# Nanobody changes against formate dehydrogenase subunit delta

The target is formate dehydrogenase subunit delta from Pseudonocardia.

Target sequence: MKREESSIPTNVRMANDLAPYVRHFPAAVAHVELAEYLRRYWDSRMRLALFAQIDADQSGSDPLVLAAVALLRGQGTSLPDGP

Starting nanobody, numbered sequentially along the chain: QVQLVESGGGLVQAGGSLRLSCAVSGRTLNIVSVGWFRQAPGKEREFVATIIWSSGRTLYADSVKGRFTISRDTAKNMVFLQMNSLKIEDTALYYCAVRQAVISGGGPPLGAKIYWGQGTQVTVSS

Predicted structure:
Amino acid sequence: MKREESSIPTNVRMANDLAPYVRHFPAAVAHVELAEYLRRYWDSRMRLALFAQIDADQSGSDPLVLAAVALLRGQGTSLPDGP
Amino acid sequence: QVQLVESGGGLVQAGGSLRLSCAVSGRTLNIVSVGWFRQAPGKEREFVATIIWSSGRTLYADSVKGRFTISRDTAKNMVFLQMNSLKIEDTALYYCAVRQAVISGGGPPLGAKIYWGQGTQVTVSS
Repeated sequence: MKREESSIPTNVRMANDLAPYVRHFPAAVAHVELAEYLRRYWDSRMRLALFAQIDADQSGSDPLVLAAVALLRGQGTSLPDGP
Repeated sequence: QVQLVESGGGLVQAGGSLRLSCAVSGRTLNIVSVGWFRQAPGKEREFVATIIWSSGRTLYADSVKGRFTISRDTAKNMVFLQMNSLKIEDTALYYCAVRQAVISGGGPPLGAKIYWGQGTQVTVSS
């Protein structure tokens, strides 16, 4: 069996490691705090790789990471900022 | 590394107002968010409000929406909590909390540190 440590993709593992830093918030707020962190401090290449790794297999992802990614990808449902 | 000082607590009658302040000092680069939490005797600490530092986006606990307003002064690294229409249930020790990103040179961000103040007491009387 591929060891779970080695089978969890790098960007998923790094994102999971961020979840403890937002757990002092209620879940609905924690999702936003984590999504805003990823938007601000991860570049687009890192975020797109995370999305692709999650799309390939969600089983290694922290639920807060999944919720934050869903929020990040869905933020275009409100009016986007100009250009 | 980061130091937080809350002020502005006190005794106030129900229906009154108070304004809390949180001064953030020390190594203040890469602040992700600053928030307010509170803890009443015999209860768990609960989230009150937070402001995302880069965007100014604000989030509130349902119990304080419409009554409390979080704001900031980025030039002074200060955060404020305007508390209106205070209720007896708002009585608590109010803490400021700062999340600061840990940015390593040349690498991806490694996480966030959380710093807590010592708190300021708000007591609402009937």

Every structure and outcome here is a computed prediction, and none is a lab measurement.

## Pro108 to Ser

With Pro108 to Ser in the binder's CDR3, interaction with the target is predicted to be strongly favored. The proline rests against target Met14 and Met46, while serine keeps no stable contact. Nearby, binder Pro109 leaves target Tyr37, and binder Arg99 picks up target Val22. Serine's extra backbone freedom may let the loop settle better. This candidate becomes the parent sequence.

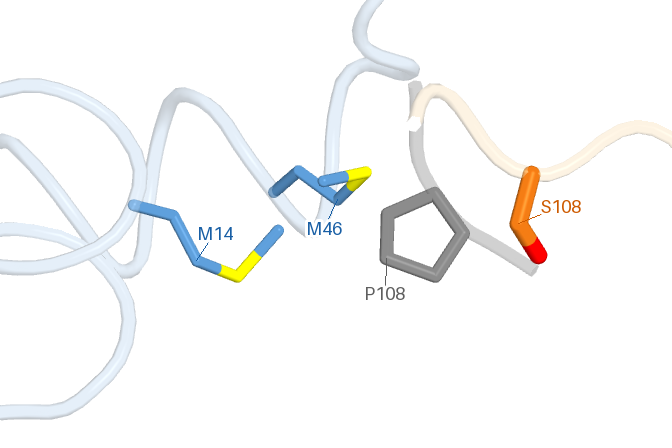
Pro108 to Ser near target Met14 and Met46, with the old side chain gray, the new one orange and target residues blue. In every panel, a dashed line is a polar contact in that particular model; a bond that most other predictions lack is treated as absent in the text.

## Arg57 to Leu

For Arg57 to Leu in CDR2, the predicted verdict is an equivalent binder. The arginine's salt bridge to target Glu36 gives way to a hydrophobic contact with target Leu79. Either the bridge is worth little or the new contact compensates. The parent sequence stays.

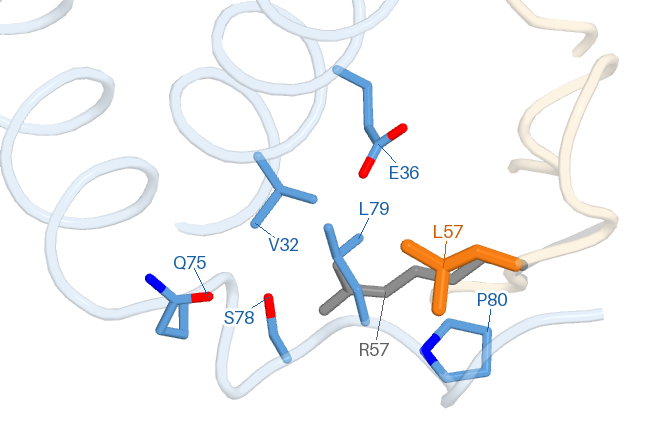
Arg57 to Leu, with target Glu36 and Leu79.

## Ile52 to Val, Arg99 to Tyr, Gly111 to Leu and Ile114 to Glu

This candidate's predicted affinity sinks far below that of the parent sequence. No reliable binding arrangement emerges. In the parent, binder Ile52 touches target Glu36, while in CDR3 Arg99 salt-bridges to target Glu33, the Gly111 backbone hydrogen-bonds to target Tyr37, and Ile114 lies against target Tyr21 and His24. With all of these altered together, I can't single out a cause.

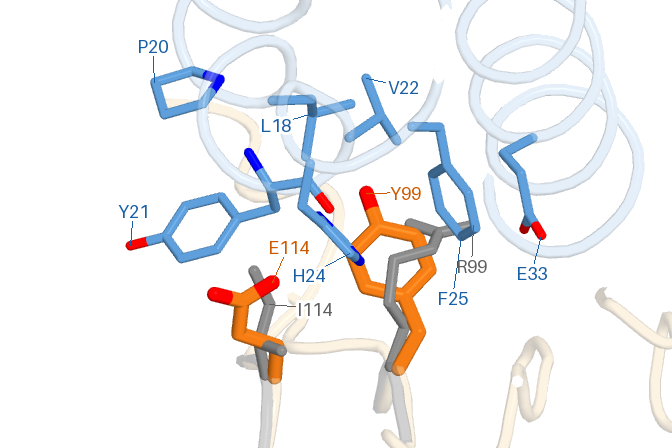
Arg99 to Tyr and Ile114 to Glu laid onto the earlier pose, near target Tyr21, His24 and Glu33.

## Ile52 to Tyr

With Ile52 to Tyr in CDR2, modelled binding deteriorates sharply. The ring extends the contact from target Glu36 to target Val32 and Glu33, but binder Arg99 loses target His24 and its hydrogen bond to the Glu33 backbone. Those losses may outweigh the added surface, so the change is dropped.

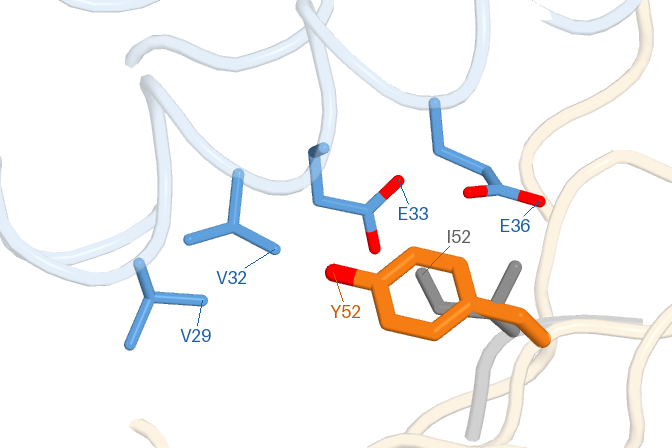
Ile52 to Tyr against target Val32, Glu33 and Glu36.

## Ser33 to Arg and Arg57 to Tyr

Under these CDR1 and CDR2 changes, interaction is predicted to be heavily disfavored. The candidate has no dependable placement on the target. It replaces both the serine that hydrogen-bonds to target Glu33 and the arginine that bridges to target Glu36. Since position 57 tolerates leucine, I suspect a long arginine won't fit at 33, though this is not isolated.

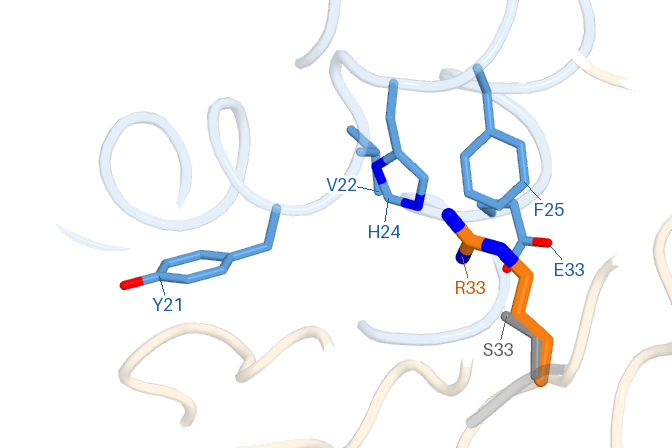
Ser33 to Arg laid onto the earlier pose, near target Phe25 and Glu33.

## Ser33 to Tyr, Ala101 to Pro, Val102 to Pro and Ile114 to Tyr

The computed verdict on this set is a badly impaired binder. It docks differently. Binder Tyr33 still hydrogen-bonds to target Glu33, but in CDR3 position 101 leaves target Tyr37 and Tyr41, 102 loses its faint touch on Tyr37, and 114 moves from target Tyr21 and His24 to Phe25 and Pro26. Adjacent prolines and bulky rings could each upset the original fit.

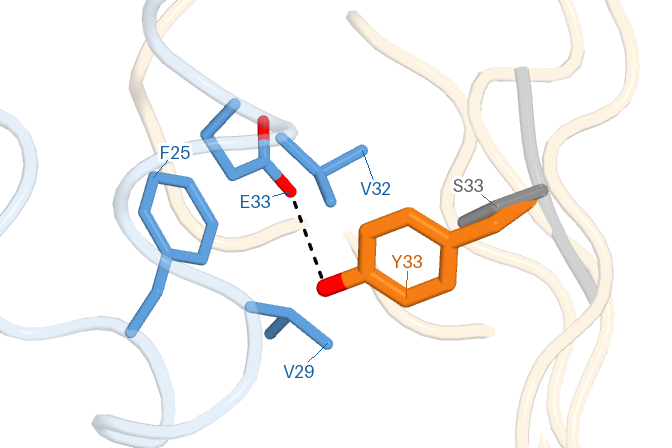
Ser33 to Tyr near target Val29, Val32 and Glu33, with the old binder laid onto the new pose.

## Val32 to Phe and Ile52 to Phe

With this pair, expected affinity falls well below the parent's. In CDR1, binder Phe32 reaches beyond target Tyr37 to Tyr21 and Tyr41, while binder Phe52 spreads from target Glu36 onto Val32 and Glu33. Meanwhile, binder Phe37 loses target His24, binder Thr50 loses target Phe25, and the Arg57 salt bridge breaks. Together the rings may push the binder out of register.

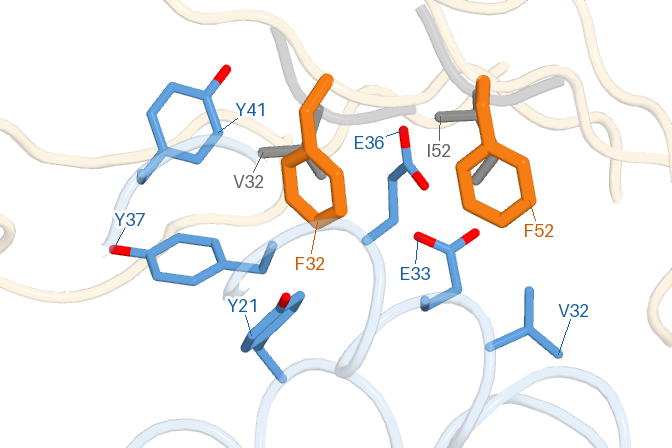
Val32 to Phe and Ile52 to Phe, with target Tyr21, Glu33, Glu36, Tyr37 and Tyr41.

## Pro109 to Val and Ala112 to Ser

For these CDR3 changes, predicted binding worsens greatly. No convincing complex forms. In the parent, binder Pro109 nestles against target Tyr41, Trp42 and Met46, and binder Ala112 meets target Tyr21. Proline rings sit well on aromatics and serine is more polar than alanine, so either change could hurt.

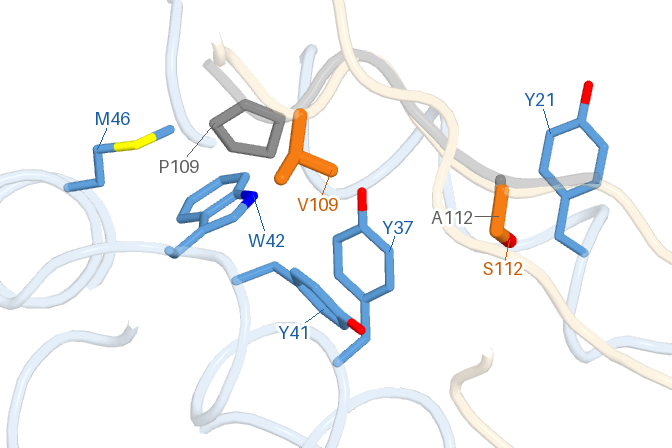
Pro109 to Val and Ala112 to Ser laid onto the earlier pose, near target Tyr21, Tyr41, Trp42 and Met46.

## Ser54 to Val, Arg99 to Leu, Ile103 to Phe and Lys113 to Glu

Under these four changes, interaction is predicted to be favored. Binder Val54 in CDR2 leans on target Arg40, which serine only grazes. In CDR3, Leu99 gives up the salt bridge to target Glu33 and lies against that residue and Tyr21. Binder Phe103 keeps the contact with target Tyr41, and Glu113, like the lysine, hardly reaches Tyr21.

The Arg57 salt bridge goes too, so nonpolar contact seems able to replace charge pairing here, though no single change can take the credit. All four carry forward as the parent sequence.

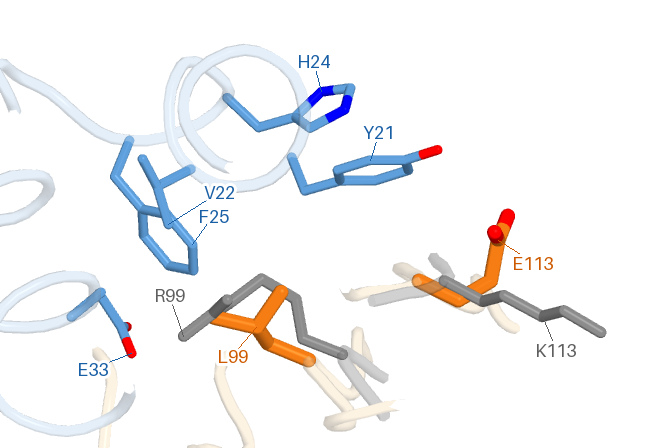
Arg99 to Leu and Lys113 to Glu, with target Tyr21 and Glu33.

## Ile114 to Arg

For Ile114 to Arg, the modelled verdict is a much poorer binder. Arginine leaves target His24, hydrogen-bonds to the target's Tyr21 backbone, touches Phe25 and salt-bridges to Glu33. But binder Thr50 loses its hydrogen bond to Glu33, and framework residues Phe37 and Trp116 come off His24. The new bridge apparently costs more than it brings.

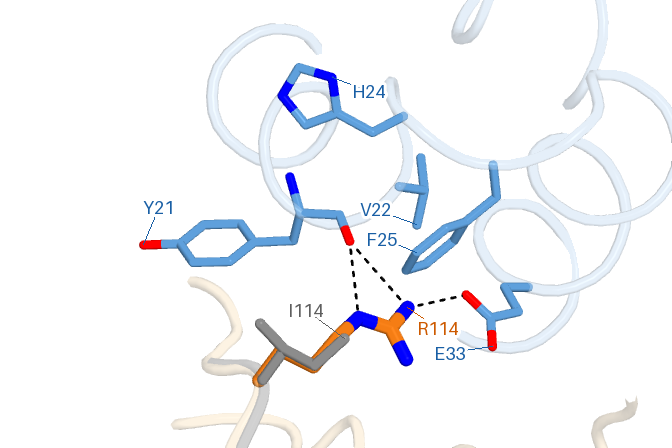
Ile114 to Arg among target Tyr21, His24, Phe25 and Glu33.

## Val32 to Met and Ile52 to His

This candidate's computed affinity drops far beneath the parent's. Binder Met32 trades target Glu36 for Tyr37 while keeping Tyr41, and binder His52 adds a hydrogen bond to target Glu33. Binder Thr50 loses its own bond to Glu33, and binder Asn30 and Ile31 let go of Tyr41. The longer methionine may be displacing CDR1.

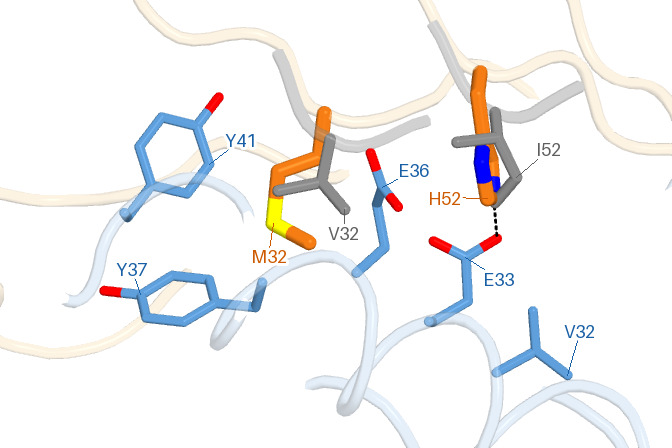
Val32 to Met and Ile52 to His, with target Glu33, Glu36, Tyr37 and Tyr41.

## Ile52 to Arg, Val54 to Ser, Phe103 to Thr and Glu113 to Tyr

With these changes, binding is expected to deteriorate severely. Binder Arg52 touches target Glu36 without forming a salt bridge, although Ser54 hydrogen-bonds to it. Binder Thr103 only skims target Tyr41, Tyr113 stays marginal at target Tyr21, and Leu99 loses target Glu33. Trading hydrophobic side chains for polar ones may be the problem, but the contacts don't settle it.

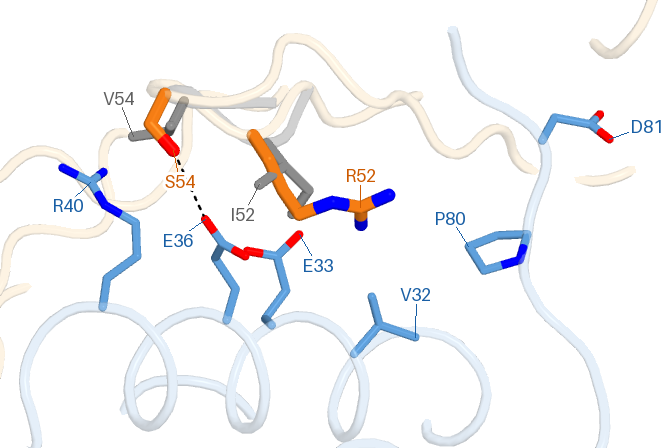
Ile52 to Arg and Val54 to Ser near target Glu36 and Arg40.

## Ile52 to Phe and Leu110 to Ile

Under this pair, the predicted interaction is more favorable. Binder Phe52 covers target Val32 and Glu33 as well as Glu36. In CDR3, Ile110 brushes target Tyr37 where leucine has no lasting contact, and binder Val32 regains Tyr37. This becomes the parent sequence.

A ring at 52 evidently depends on context. Tyrosine, and phenylalanine paired with Phe32, reach the same target residues in an earlier parent yet fare badly. Phe52's share of this gain is not isolated.

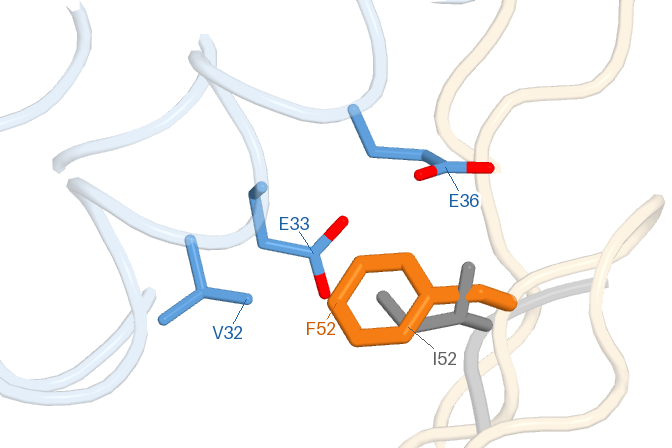
Ile52 to Phe against target Val32, Glu33 and Glu36.

## Val54 to Glu and Gly111 to Val

The predicted verdict here is an impaired binder. Binder Glu54 adds a salt bridge to target Arg40, and Val111 keeps the backbone hydrogen bond to target Tyr37. However, binder Pro109 loses target Trp42 and Met46. A branched residue in place of glycine may reshape the loop, at a cost the bridge doesn't repay.

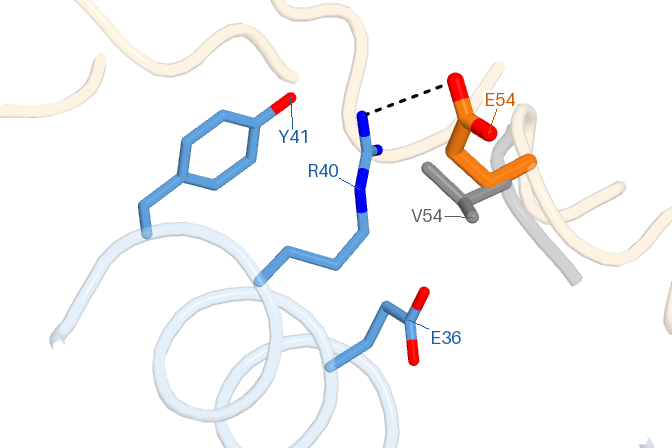
Val54 to Glu beside target Glu36, Arg40 and Tyr41.

## Phe103 to Val

With Phe103 to Val, predicted affinity stays level with the parent's. The smaller side chain scarcely reaches target Tyr41, which suggests the ring contributes little. The parent sequence keeps Phe103.

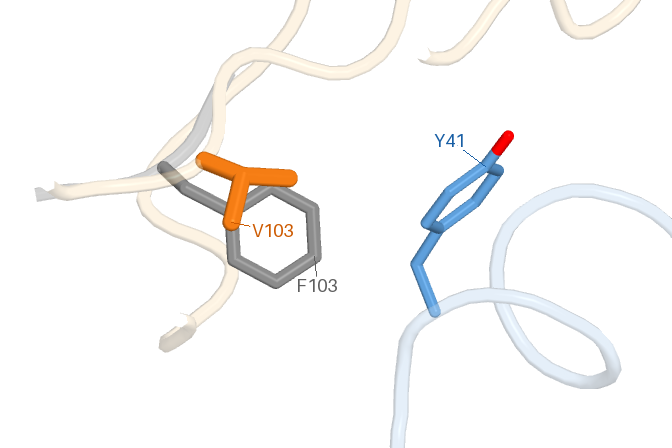
Phe103 to Val next to target Tyr41.

## Phe52 to Gly, Val54 to Ile, Ala112 to Arg and Ile114 to Thr

For this set, modelled binding declines steeply. No trustworthy pose is found. Glycine removes the ring covering target Val32, Glu33 and Glu36, while isoleucine adds bulk by target Arg40. In CDR3, arginine replaces a small residue against target Tyr21 and Tyr37, and threonine puts a hydroxyl by target His24. Several of these could do the damage.

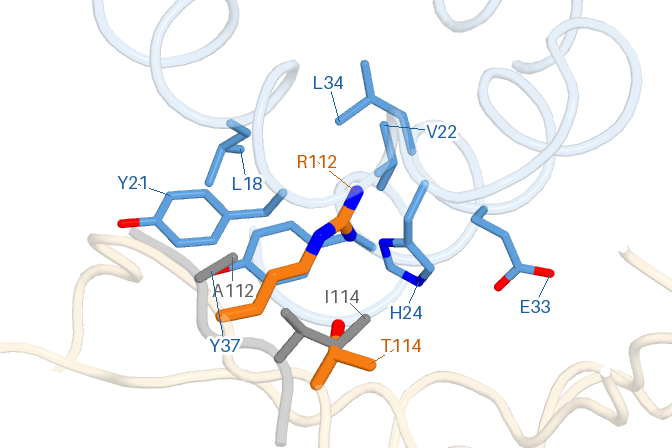
Ala112 to Arg and Ile114 to Thr near target Tyr21, His24 and Tyr37.

## Ile31 to Val and Leu99 to Pro

Under these changes, interaction is computed to be strongly disfavored. Binder Pro99 leaves target Tyr21 and Glu33 for Phe25. In CDR1, Val31 keeps the backbone hydrogen bond to target Tyr41 and adds one to Arg40, but binder Asn30 and Val32 stop packing against Tyr41. Proline may distort the base of CDR3, though its effect can't be separated out.

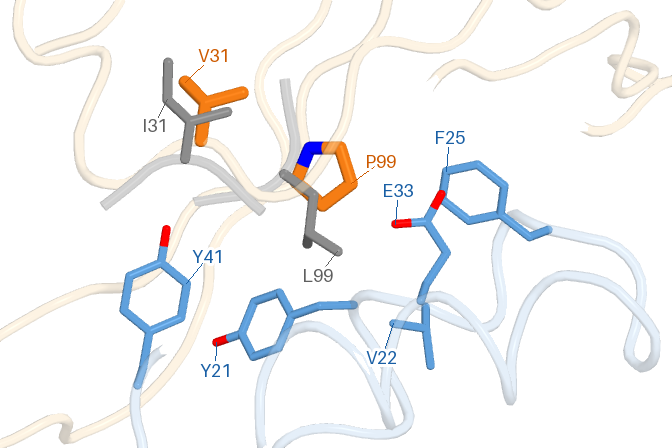
Leu99 to Pro and Ile31 to Val, with target Tyr21, Phe25, Glu33 and Tyr41.

## Glu113 to Asp

For Glu113 to Asp, the expected verdict is an equivalent binder. Both acids only graze target Tyr21, so shortening the side chain plausibly matters little. The parent sequence is unchanged.

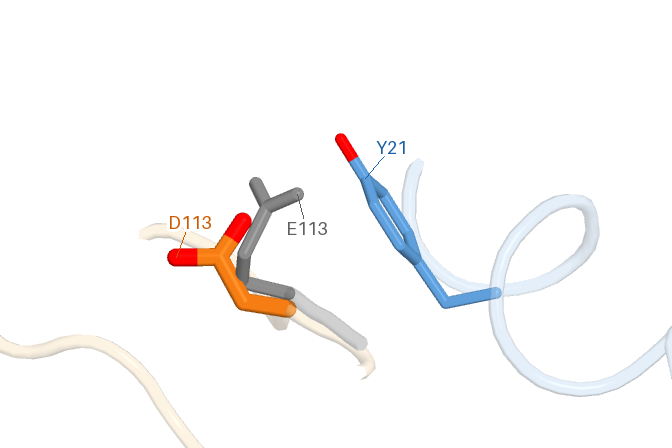
Glu113 to Asp near target Tyr21.

## Val32 to Phe and Ala101 to Asn

This candidate's predicted affinity lands far below the parent's. It finds no reliable pose. Binder Val32 and Ala101 both sit against target Tyr37 and Tyr41 in the parent, so enlarging them probably crowds that patch. Every candidate with a larger residue at 32 fares badly, though always alongside another change.

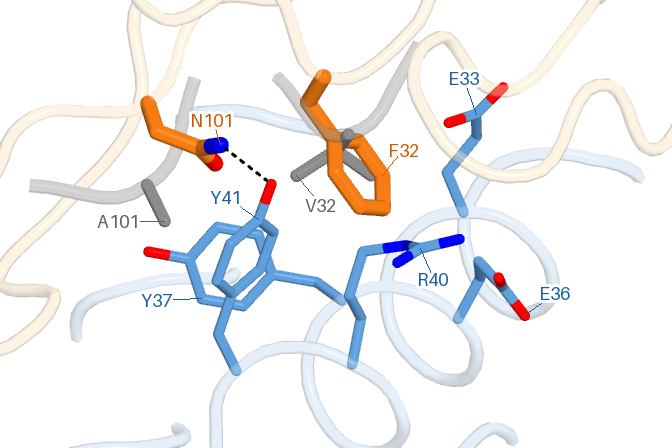
Val32 to Phe and Ala101 to Asn near target Tyr37 and Tyr41.

## What this target wants

The best design carries Ile52 to Phe, Ser54 to Val, Arg99 to Leu, Ile103 to Phe, Pro108 to Ser, Leu110 to Ile and Lys113 to Glu. It is predicted to bind far better than the start, with a confidently modelled interface.

Final sequence: QVQLVESGGGLVQAGGSLRLSCAVSGRTLNIVSVGWFRQAPGKEREFVATIFWVSGRTLYADSVKGRFTISRDTAKNMVFLQMNSLKIEDTALYYCAVLQAVFSGGGSPIGAEIYWGQGTQVTVSS

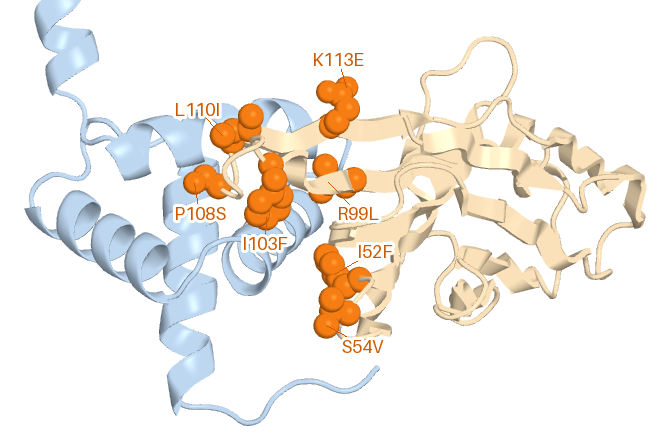
The final complex, with the target pale blue, the binder pale orange and side chains that differ from the start as orange spheres.

The predictions favor compact residues against the target's tyrosines: binder Val32 and Ala101 on Tyr37 and Tyr41, Ala112 on Tyr21 and Tyr37, and Gly111 bonding to Tyr37 through its backbone. They favor Pro109 on target Trp42 and Met46, with serine over proline at 108.

Target Glu33 is best served by small hydroxyl residues, binder Ser33 and Thr50, with nonpolar Phe52 and Leu99 alongside and Val54 on target Arg40. The target's His24 to Pro26 loop takes hydrophobic cover from binder Phe37, Phe47, Ile114 and Trp116. Binder positions 57, 103 and 113 tolerate some variation.

The predictions disfavor arginine at 114 and tyrosine at 52 and, on evidence from combined changes, bulk at 32, 33, 101 or 111 and new prolines in CDR3. Above all, avoid adding a salt bridge or a larger ring if it unseats the contacts around it.